# Substitutions in an antibody Fv against a DUF2283 protein

The surface covered by this antibody Fv lay on a bacterial DUF2283 domain-containing protein: a patch of strands and neighbouring loops, where acidic side chains mingled with hydrophobic ones. All structures and binding effects described here were computed, and none was measured.

Target sequence: MIKFSYDQQTDIFDIKFSDEKIIESEFIEETGLVVDYDENNKIVGIEILSFSKKTAENPELKTLAS

Starting Fv: VH: DVQLVESGGGLVQPGGSLRLSCTVSGISLSRRSITWVRQAPGKGLEYIGYIGRSGSTKYADSVKGRFTISKDTSKNTVYLQMNSLRAEDTAVYYCARIVGDIRALALWGQGTLVTVSS VL: DIQMTQSPSTLSASVGDRVTITCQSSQNLYGNNALSWYQQKPGKAPKLLIYWASSLESGVPSRFSGSGSGTEFTLTISSLQPDDFATYYCAGTSGFFTVTFGQGTKLEIK

The predicted pose of the binder on its target:
């Protein structure tokens, strides 16, 4: 099951696709995304940095944080 | 059993160039990241740069434009190309690796000394 | 950019003492706890002690502990041993996989 969470203190929205152990992560500076991978190179999560700025640019994203 | 081994350090004149190597054993560097950290004699630790899973790089402002990090997965080796060297680049250079999601440098090499002196 | 301020710069203590080193960041770290502590002895590479502010790395003695959240963090050694005289560094990240080190704390025998 996909799990969502938002941390207001750090302004980070987290999407978890699985409970597999994260073995490697990558920061994509252009988008402010951190992508988390398991040992089989599958995405296990995405972290959206500066989320409130992104919701100002795309209001649909606010429904994910509610 | 993962090990990181730096090599290529030595004496170089100001303005010169030097390439350091970080050879990794125990894991494949395909889709794996490596961080470079340096320490000037008697000083603290300084982050230098990072080569990510996809080969993207990021550098500290103190070295940006002069240093280049690259990766050769066929040799399981990360390189630090240092150009336009200055006296303040004199340091022990470490390669290190973040393991899992801890976002901390759990694995370190033993370092290689670079001395920039006329 | 994150700035990490570590204090004190030098700490003198005796075996058996409880010692505390603090680290303060200029902004909240990733997850409020992406702060790590390292021990370094002369001529050696740093060794990770604590990650995620309070998680003890495998093989590190339980007399080491970490605490804190957000911008203020503490490393504690509950009963100082001879092997603990070293330089200690904190390092933090705001989630960009770059780390910023504090200036270090040299722990010396009194």
């Amino acid at each position: 099951m996909i799990k969502f969470s938002y941390d207001q203190q750090t302004d980070i929205f987290d999407i978890k696709f699985s409970d597999e152990k994260i073995i490697e992560s990558e920061f994509i500076e252009e988008t402010g995304l951190v992508v988390d991978y398991d040992e089989n190179n599958k995405i296990v999560g995405i972290e959206i940095l500066s989320f409130s700025k992104k919701t100002a640019e795309n209001p649909e994203l606010k429904t994910l944080a509610s | 059993d993962v090990q990181l081994v730096e090599s290529g350090g030595g004496l170089v004149q100001p303005g010169g160039s030097l390439r350091l190597s970080c050879t990794v054993s125990g894991i494949s560097l395909s889709r794996r990241s490596i961080t470079w950290v340096r320490q000037a004699p008697g000083k603290g630790l300084e982050y230098i740069g990072y080569i990510g899973r996809s080969g993207s790089t990021k550098y500290a402002d103190s070295v940006k434009g002069r240093f280049t990090i690259s990766k050769d997965t066929s040799k399981n080796t990360v390189y630090l190309q240092m150009n336009s060297l200055r006296a303040e680049d004199t340091a022990v250079y470490y390669c290190a690796r973040i393991v899992g999601d801890i976002r901390a440098l759990a694995l370190w090499g033993q370092g290689t000394l670079v001395t920039v002196s006329s | 950019d994150i700035q990490m301020t570590q204090s004190p710069s030098t700490l003198s203590a005796s075996v058996g003492d409880r010692v505390t080193i603090t680290c303060q960041s200029s902004q909240n770290l990733y997850g409020n706890n992406a702060l790590s502590w390292y021990q370094q002895k002369p001529g050696k590479a740093p060794k990770l002690l604590i990650y995620w502010a309070s998680s003890l790395e495998s093989g590190v003695p339980s007399r080491f502990s970490g605490s804190g959240s957000g911008t203020e963090f503490t490393l504690t050694i509950s009963s100082l041993q001879p092997d603990d005289f070293a330089t200690y560094y904190c390092a933090g990240t705001s989630g960009f996989f770059t780390v910023t080190f504090g200036q270090g704390t040299k722990l010396e025998i009194k």

Numbering runs sequentially along each chain. Binder residues are labelled heavy or light, and all others belong to the target. Each design was built on, and compared with, the best so far, called the incumbent.

## Heavy Ser54→Gln, heavy Arg103→Leu and light Gly31→Phe

Heavy Ser54 (CDR-H2) hydrogen-bonded to Glu26, heavy Arg103 (CDR-H3) formed salt bridges with Asp36 and Glu47, and light Gly31 (CDR-L1) grazed Thr10 and Ile12. Together, the substitutions were predicted to destabilize the complex. No reliable pose emerged, and the cause could not be assigned to any one substitution.

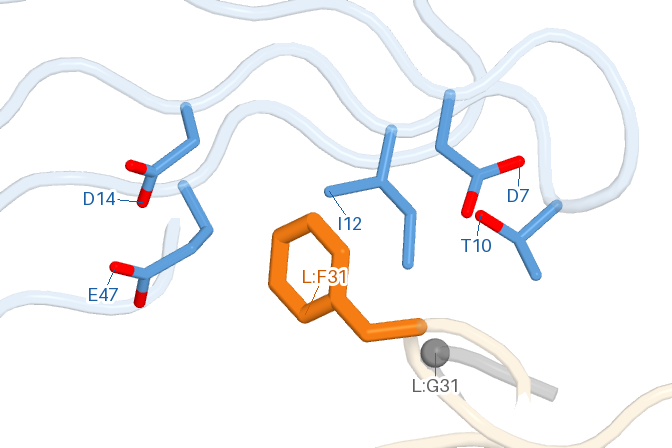
Light Gly31→Phe near Thr10, Ile12 and Glu47, with the old side chain gray, the new one orange and target residues blue. Only one of the repeated predictions is pictured each time, with dashes for its possible hydrogen bonds; the text goes by what most predictions agree on, which may be fewer bonds.

## Heavy Arg32→Tyr

Heavy Arg32 (CDR-H1) only brushed Glu24. With tyrosine there, the Fv was predicted to bind about as before, so the incumbent stayed. The ring packed on Glu24 and hydrogen bonds appeared nearby, but lost salt bridges to Glu26 and Asp36 may have offset these gains.

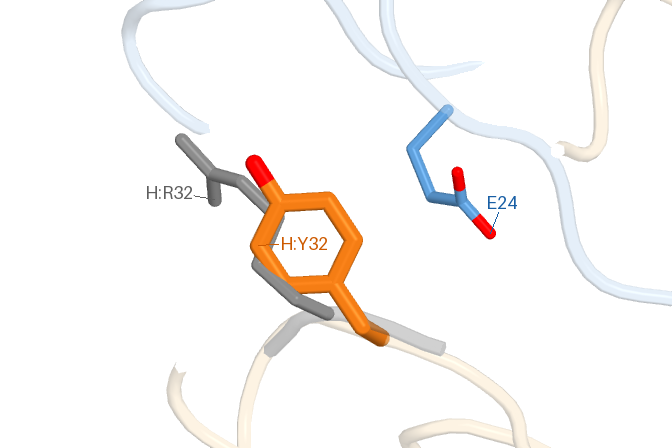
Heavy Arg32→Tyr beside target Glu24.

## Heavy Arg53→Glu

Heavy Arg53 (CDR-H2) packed against Glu24, Glu26 and Tyr37, formed a salt bridge with Glu26 and hydrogen-bonded to Asn41. Predicted binding under this substitution was impaired. The model found no dependable pose, plausibly because a negative charge now faced the target's glutamates.

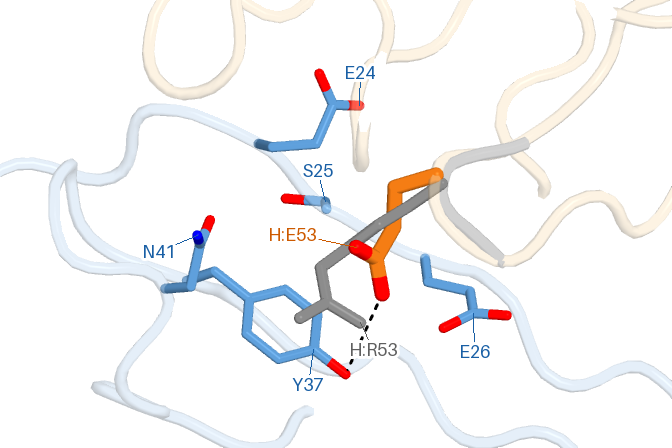
Heavy Arg53→Glu among target Glu24, Glu26, Tyr37 and Asn41.

## Heavy Arg103→Ser

Heavy Arg103 paired with the carboxylates of Asp36 and Glu47. In the serine variant, modelled recognition was poorer than in the incumbent. The pose was uncertain; short, neutral serine presumably could not replace the arginine's reach and charge.

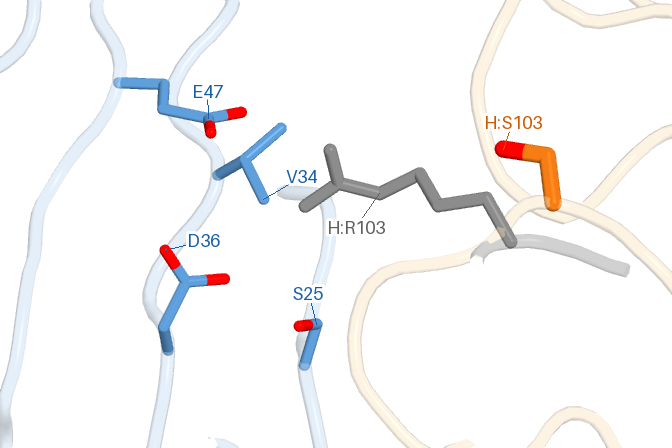
Heavy Arg103→Ser near target Asp36 and Glu47.

## Heavy Arg53→His, heavy Ser54→His and light Tyr30→Phe

Both heavy residues engaged Glu26, while light Tyr30 (CDR-L1) packed on Ile12 and hydrogen-bonded to Glu47. The predicted hold on the target became looser, and no trustworthy pose was found. Histidine is mostly uncharged and phenylalanine lacks a hydroxyl, so several polar contacts may have suffered together.

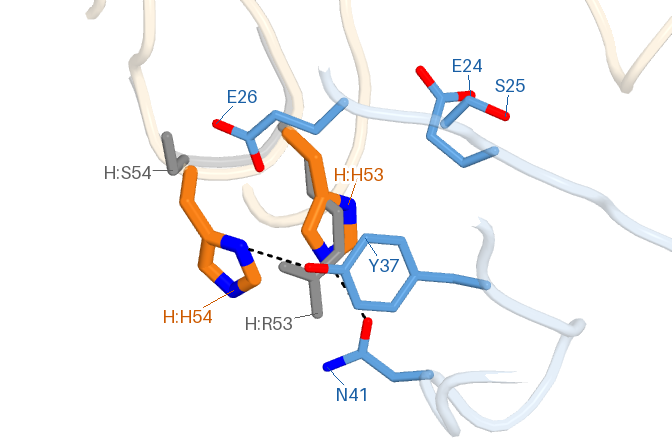
Heavy Arg53→His and Ser54→His near target Glu24, Glu26 and Tyr37.

## Light Gly95→Glu

Light Gly95 (CDR-L3) had no lasting target contact. Glutamate strengthened predicted binding, and this design became the incumbent. The new side chain packed on Leu49. Heavy Arg32 gained hydrogen bonds to Asn41 and the Glu39 backbone, and heavy Gly100 bonded backbone to backbone with Ile23, although heavy Arg53 lost its salt bridge. The benefit probably came from added packing and a resettled interface more than from charge.

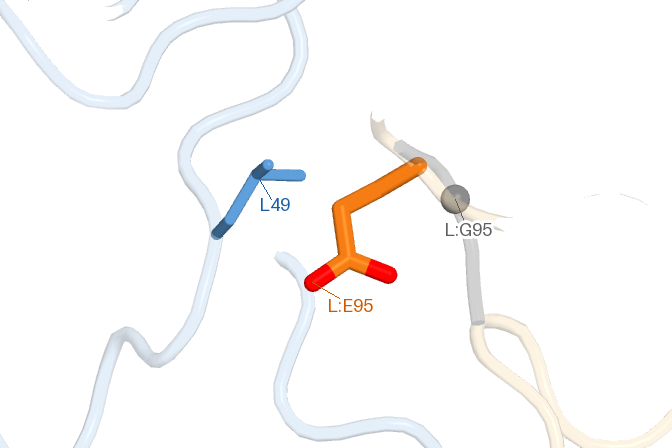
Light Gly95→Glu beside target Leu49.

## Heavy Arg32→Leu, heavy Asp101→Phe and light Phe97→Thr

Heavy Arg32 now bonded to Glu39 and Asn41, and heavy Asp101 (CDR-H3) packed on Ile22 and bonded to its backbone. Light Phe97 (CDR-L3) lay across Ser25, Glu26, Phe27 and Val34. The combination destabilized the modelled complex. The pose shifted: the leucine lost contact, the phenylalanine made only glancing contacts, and the threonine kept just Phe27. Heavy Ser33 also lost its hydrogen bonds to Glu24, suggesting that the disturbance had spread.

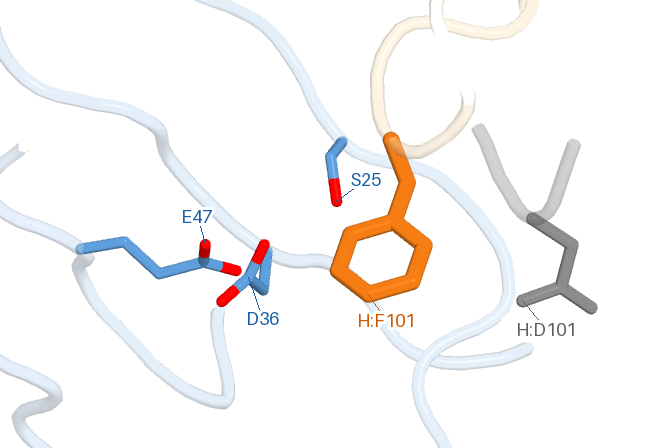
Heavy Asp101→Phe near target Ser25, Asp36 and Glu47, with the old binder laid onto the new pose.

## Heavy Lys58→Tyr

Heavy Lys58 (CDR-H2), initially salt-bridged to Glu29, scarcely reached it in the incumbent. With tyrosine, the Fv was expected to bind much as before, and the substitution was not kept. Tyrosine made no persistent contact, and light Phe97 lost its packing on Phe27. The lysine had apparently contributed little.

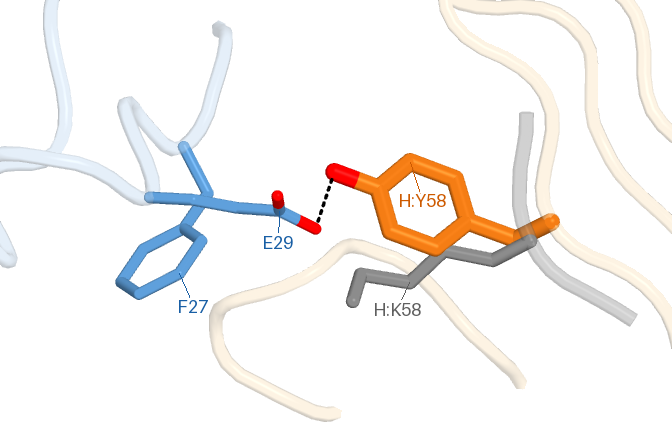
Heavy Lys58→Tyr near target Phe27 and Glu29.

## Light Phe97→Leu

Light Phe97 covered Ser25 through Phe27, along with Val34. Computed binding under leucine was impaired. Leucine retained Ser25 and Glu26 but missed the hydrophobic Phe27 and Val34, which suggested that the site needed a broad ring.

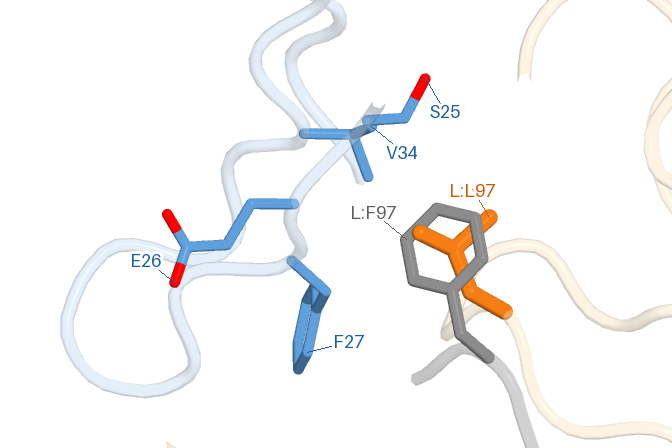
Light Phe97→Leu against target Ser25, Glu26, Phe27 and Val34.

## Light Phe97→Ser

Serine next replaced the same ring on that patch. Predicted recognition was poorer than in the incumbent. Serine only skimmed Phe27, and heavy Arg32 lost its hydrogen bonds. New contacts elsewhere, including a salt bridge from heavy Asp101 to Lys21, apparently could not repay the lost packing.

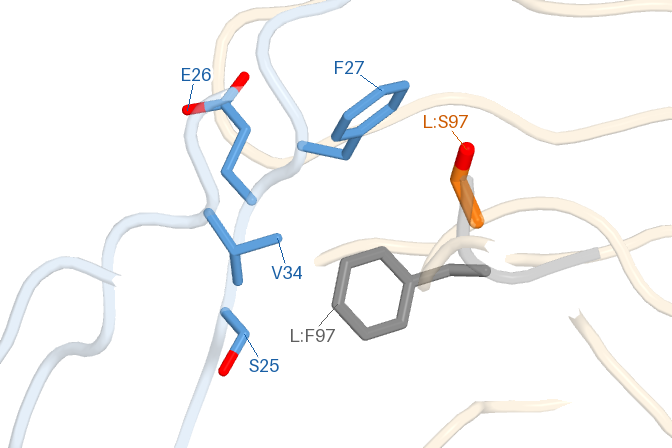
Light Phe97→Ser facing target Ser25, Glu26, Phe27 and Val34.

## Heavy Arg103→Ser, alongside light Glu95

In this incumbent, heavy Arg103 still bridged Asp36 and Glu47. The predicted hold with serine was far looser. Again no credible pose emerged, reinforcing the inference that this charge pairing anchored the Fv.

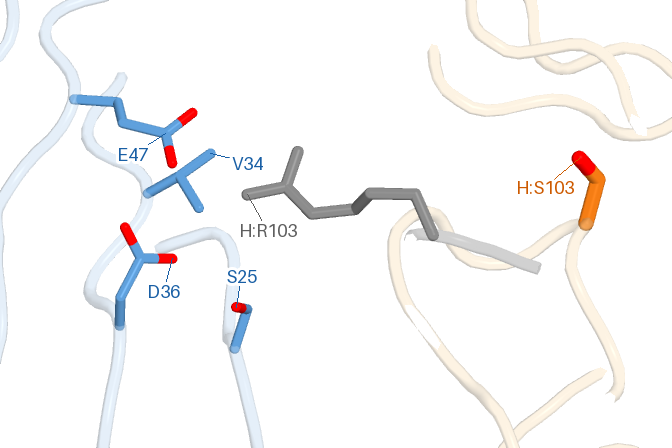
Heavy Arg103→Ser near target Asp36 and Glu47, with the variant laid onto the earlier design's pose.

## Heavy Arg32→Phe, light Asn32→Gly and light Glu95→Tyr

Heavy Arg32 bonded to Glu39 and Asn41, light Asn32 (CDR-L1) packed on Thr10, and light Glu95 on Leu49. The substitutions weakened predicted binding. Tyrosine spread over Thr10, Ile12 and Leu49, but glycine lost contact and phenylalanine merely grazed Glu24. Heavy Arg53 also let go of Glu24 and its bond to Tyr37. These losses may have outweighed the extra packing, though no substitution was isolated.

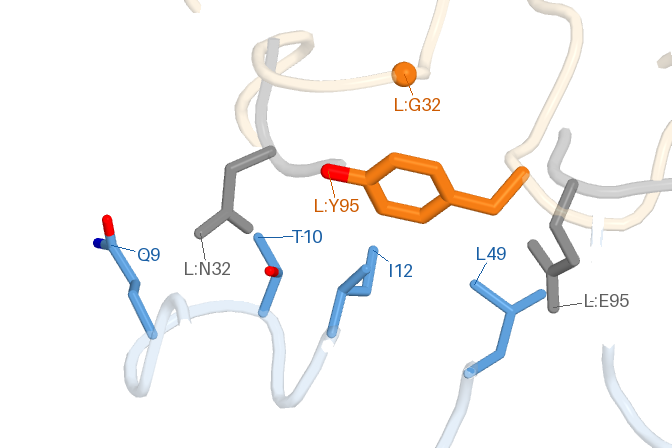
Light Glu95→Tyr and Asn32→Gly near target Gln9, Thr10, Ile12 and Leu49.

## Light Tyr30→Asn

Light Tyr30 rested on Ile12 and Leu49. Asparagine was predicted to destabilize the complex. It made only faint contact with Gln9 and Thr10, probably being too small and polar to cover the hydrophobic pair.

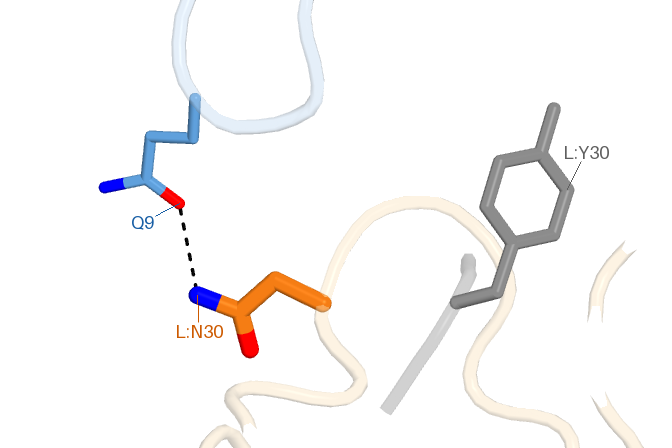
Light Tyr30→Asn near target Gln9, with the old binder laid onto the new pose.

## Heavy Arg97→Ile

Heavy Arg97 (CDR-H3) formed a salt bridge with Glu24 and hydrogen-bonded to the Ile23 backbone. With isoleucine, the Fv was predicted to bind far more loosely. No convincing pose remained, likely because a hydrocarbon side chain could supply neither interaction.

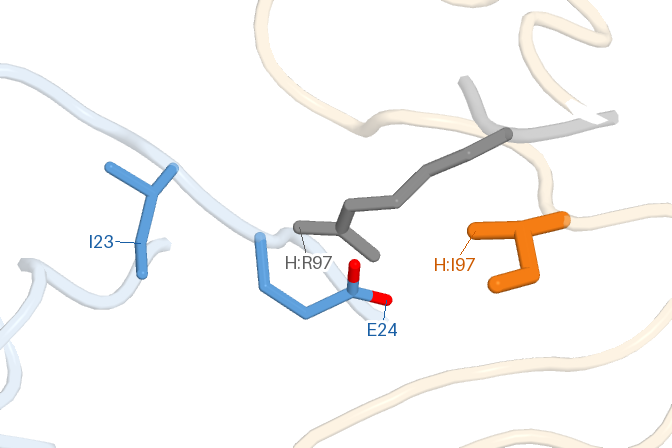
Heavy Arg97→Ile beside target Ile23 and Glu24.

## Heavy Asp101→Phe

Heavy Asp101 held Ile22 through packing and hydrogen bonds to its backbone. Modelled binding under phenylalanine alone was impaired. The ring still packed on Ile22, but the hydrogen bonds vanished, and light Tyr30 and light Glu95 left Ile12 and Leu49, respectively. Aspartate may have helped to position the loop.

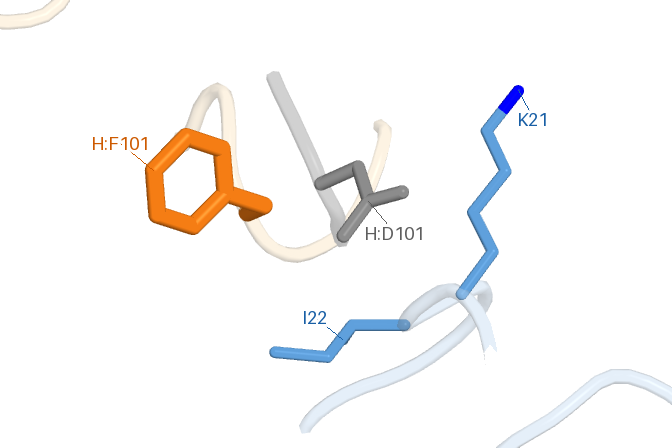
Heavy Asp101→Phe beside target Lys21 and Ile22.

## Heavy Gly52→Ser, light Thr93→Ile and light Phe96→Ser

Heavy Gly52 (CDR-H2) just reached Glu26. In CDR-L3, light Thr93 had no stable contact and light Phe96 packed on Phe27. Predicted recognition improved over the incumbent, and all three substitutions were carried forward. Heavy Ser52 packed on Glu26 and hydrogen-bonded to it, while light Ile93 stayed clear of the target. Light Ser96 still met Phe27, which light Glu95 now touched in place of light Phe97. The new hydrogen bond was a plausible contributor, but was never tested alone.

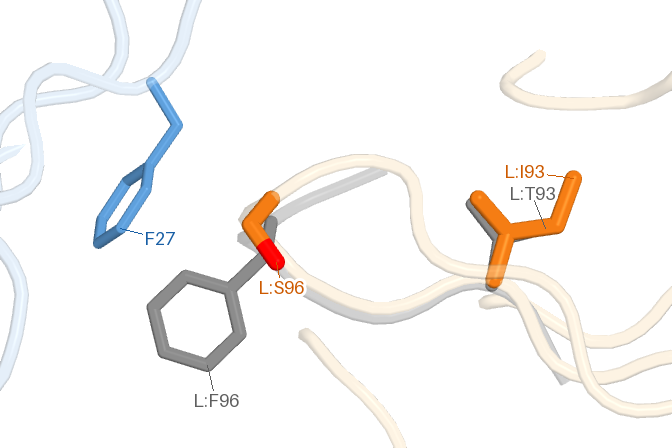
Light Phe96→Ser and Thr93→Ile, with target Phe27.

## Light Asn33→Tyr

Light Asn33 (CDR-L1) made no consistent contact. Tyrosine tightened the predicted hold, giving a new incumbent. Its ring packed on Gln9 and Thr10, taking over Thr10 from light Asn32. Heavy Arg103 renewed its salt bridges and bonded to Ser25. The larger side chain probably helped by reaching a target loop that asparagine could not.

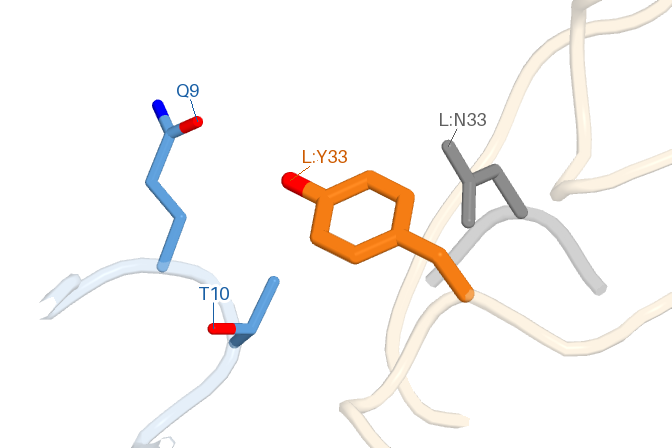
Light Asn33→Tyr against target Gln9 and Thr10.

## Heavy Asp101→Leu

Heavy Asp101 now only packed on Ile22. Leucine greatly weakened predicted binding. It lay against Glu47 instead, and contacts with Glu26, Tyr37 and Gln9 were lost elsewhere. As with phenylalanine, a larger hydrophobic residue may have upset the loop's seating, although the contacts did not explain so large a loss.

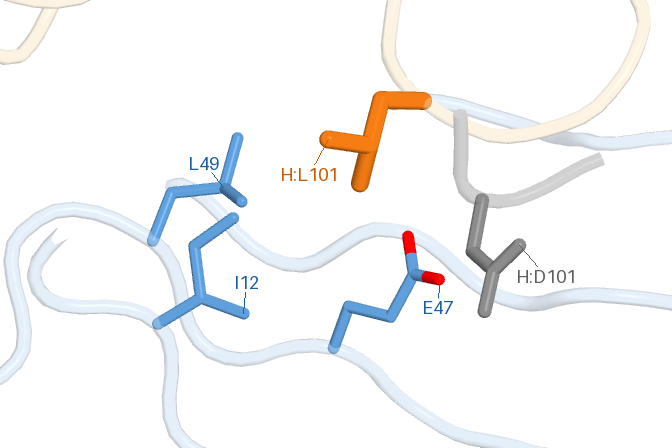
Heavy Asp101→Leu near target Ile12, Glu47 and Leu49, with the old binder laid onto the new pose.

## The resulting Fv

The best design carried heavy Gly52→Ser with light Asn33→Tyr, Thr93→Ile, Gly95→Glu and Phe96→Ser. It was predicted to bind far better than the start, with moderate confidence in the modelled interface.

Final Fv: VH: DVQLVESGGGLVQPGGSLRLSCTVSGISLSRRSITWVRQAPGKGLEYIGYISRSGSTKYADSVKGRFTISKDTSKNTVYLQMNSLRAEDTAVYYCARIVGDIRALALWGQGTLVTVSS VL: DIQMTQSPSTLSASVGDRVTITCQSSQNLYGNYALSWYQQKPGKAPKLLIYWASSLESGVPSRFSGSGSGTEFTLTISSLQPDDFATYYCAGISESFTVTFGQGTKLEIK

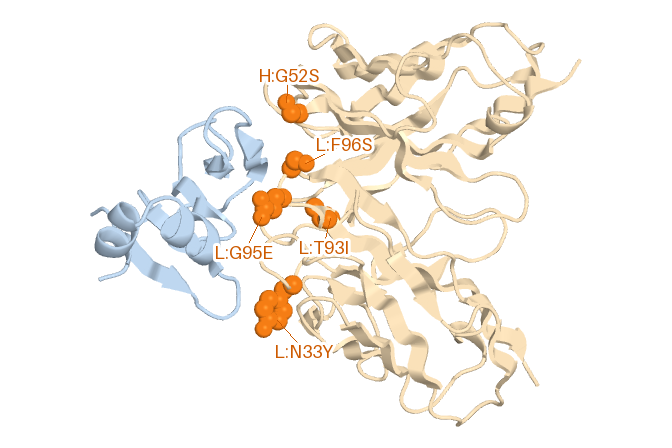
The final complex, with the target pale blue, the binder pale orange and side chains that differ from the start as orange spheres.

## What the target wants

The predictions favored arginines facing the acidic strands: heavy Arg97 at Glu24, heavy Arg103 at Asp36 and Glu47, and heavy Arg53 beside Glu24 and Glu26. Serines at heavy 33, 52 and 54 supplied hydrogen bonds to those glutamates, though their separate worth was untested.

They also favored aromatic rings at light 97 over Phe27 and Val34, at light 30 near Leu49, and at light 33 against Gln9 and Thr10. The isolated gains came from giving idle light-chain positions enough reach to touch the target, including glutamate at light 95.

The substitutions to avoid were those that neutralized or reversed the anchoring arginines, shrank light Tyr30 or light Phe97, or put a bulky hydrophobic residue in place of heavy Asp101.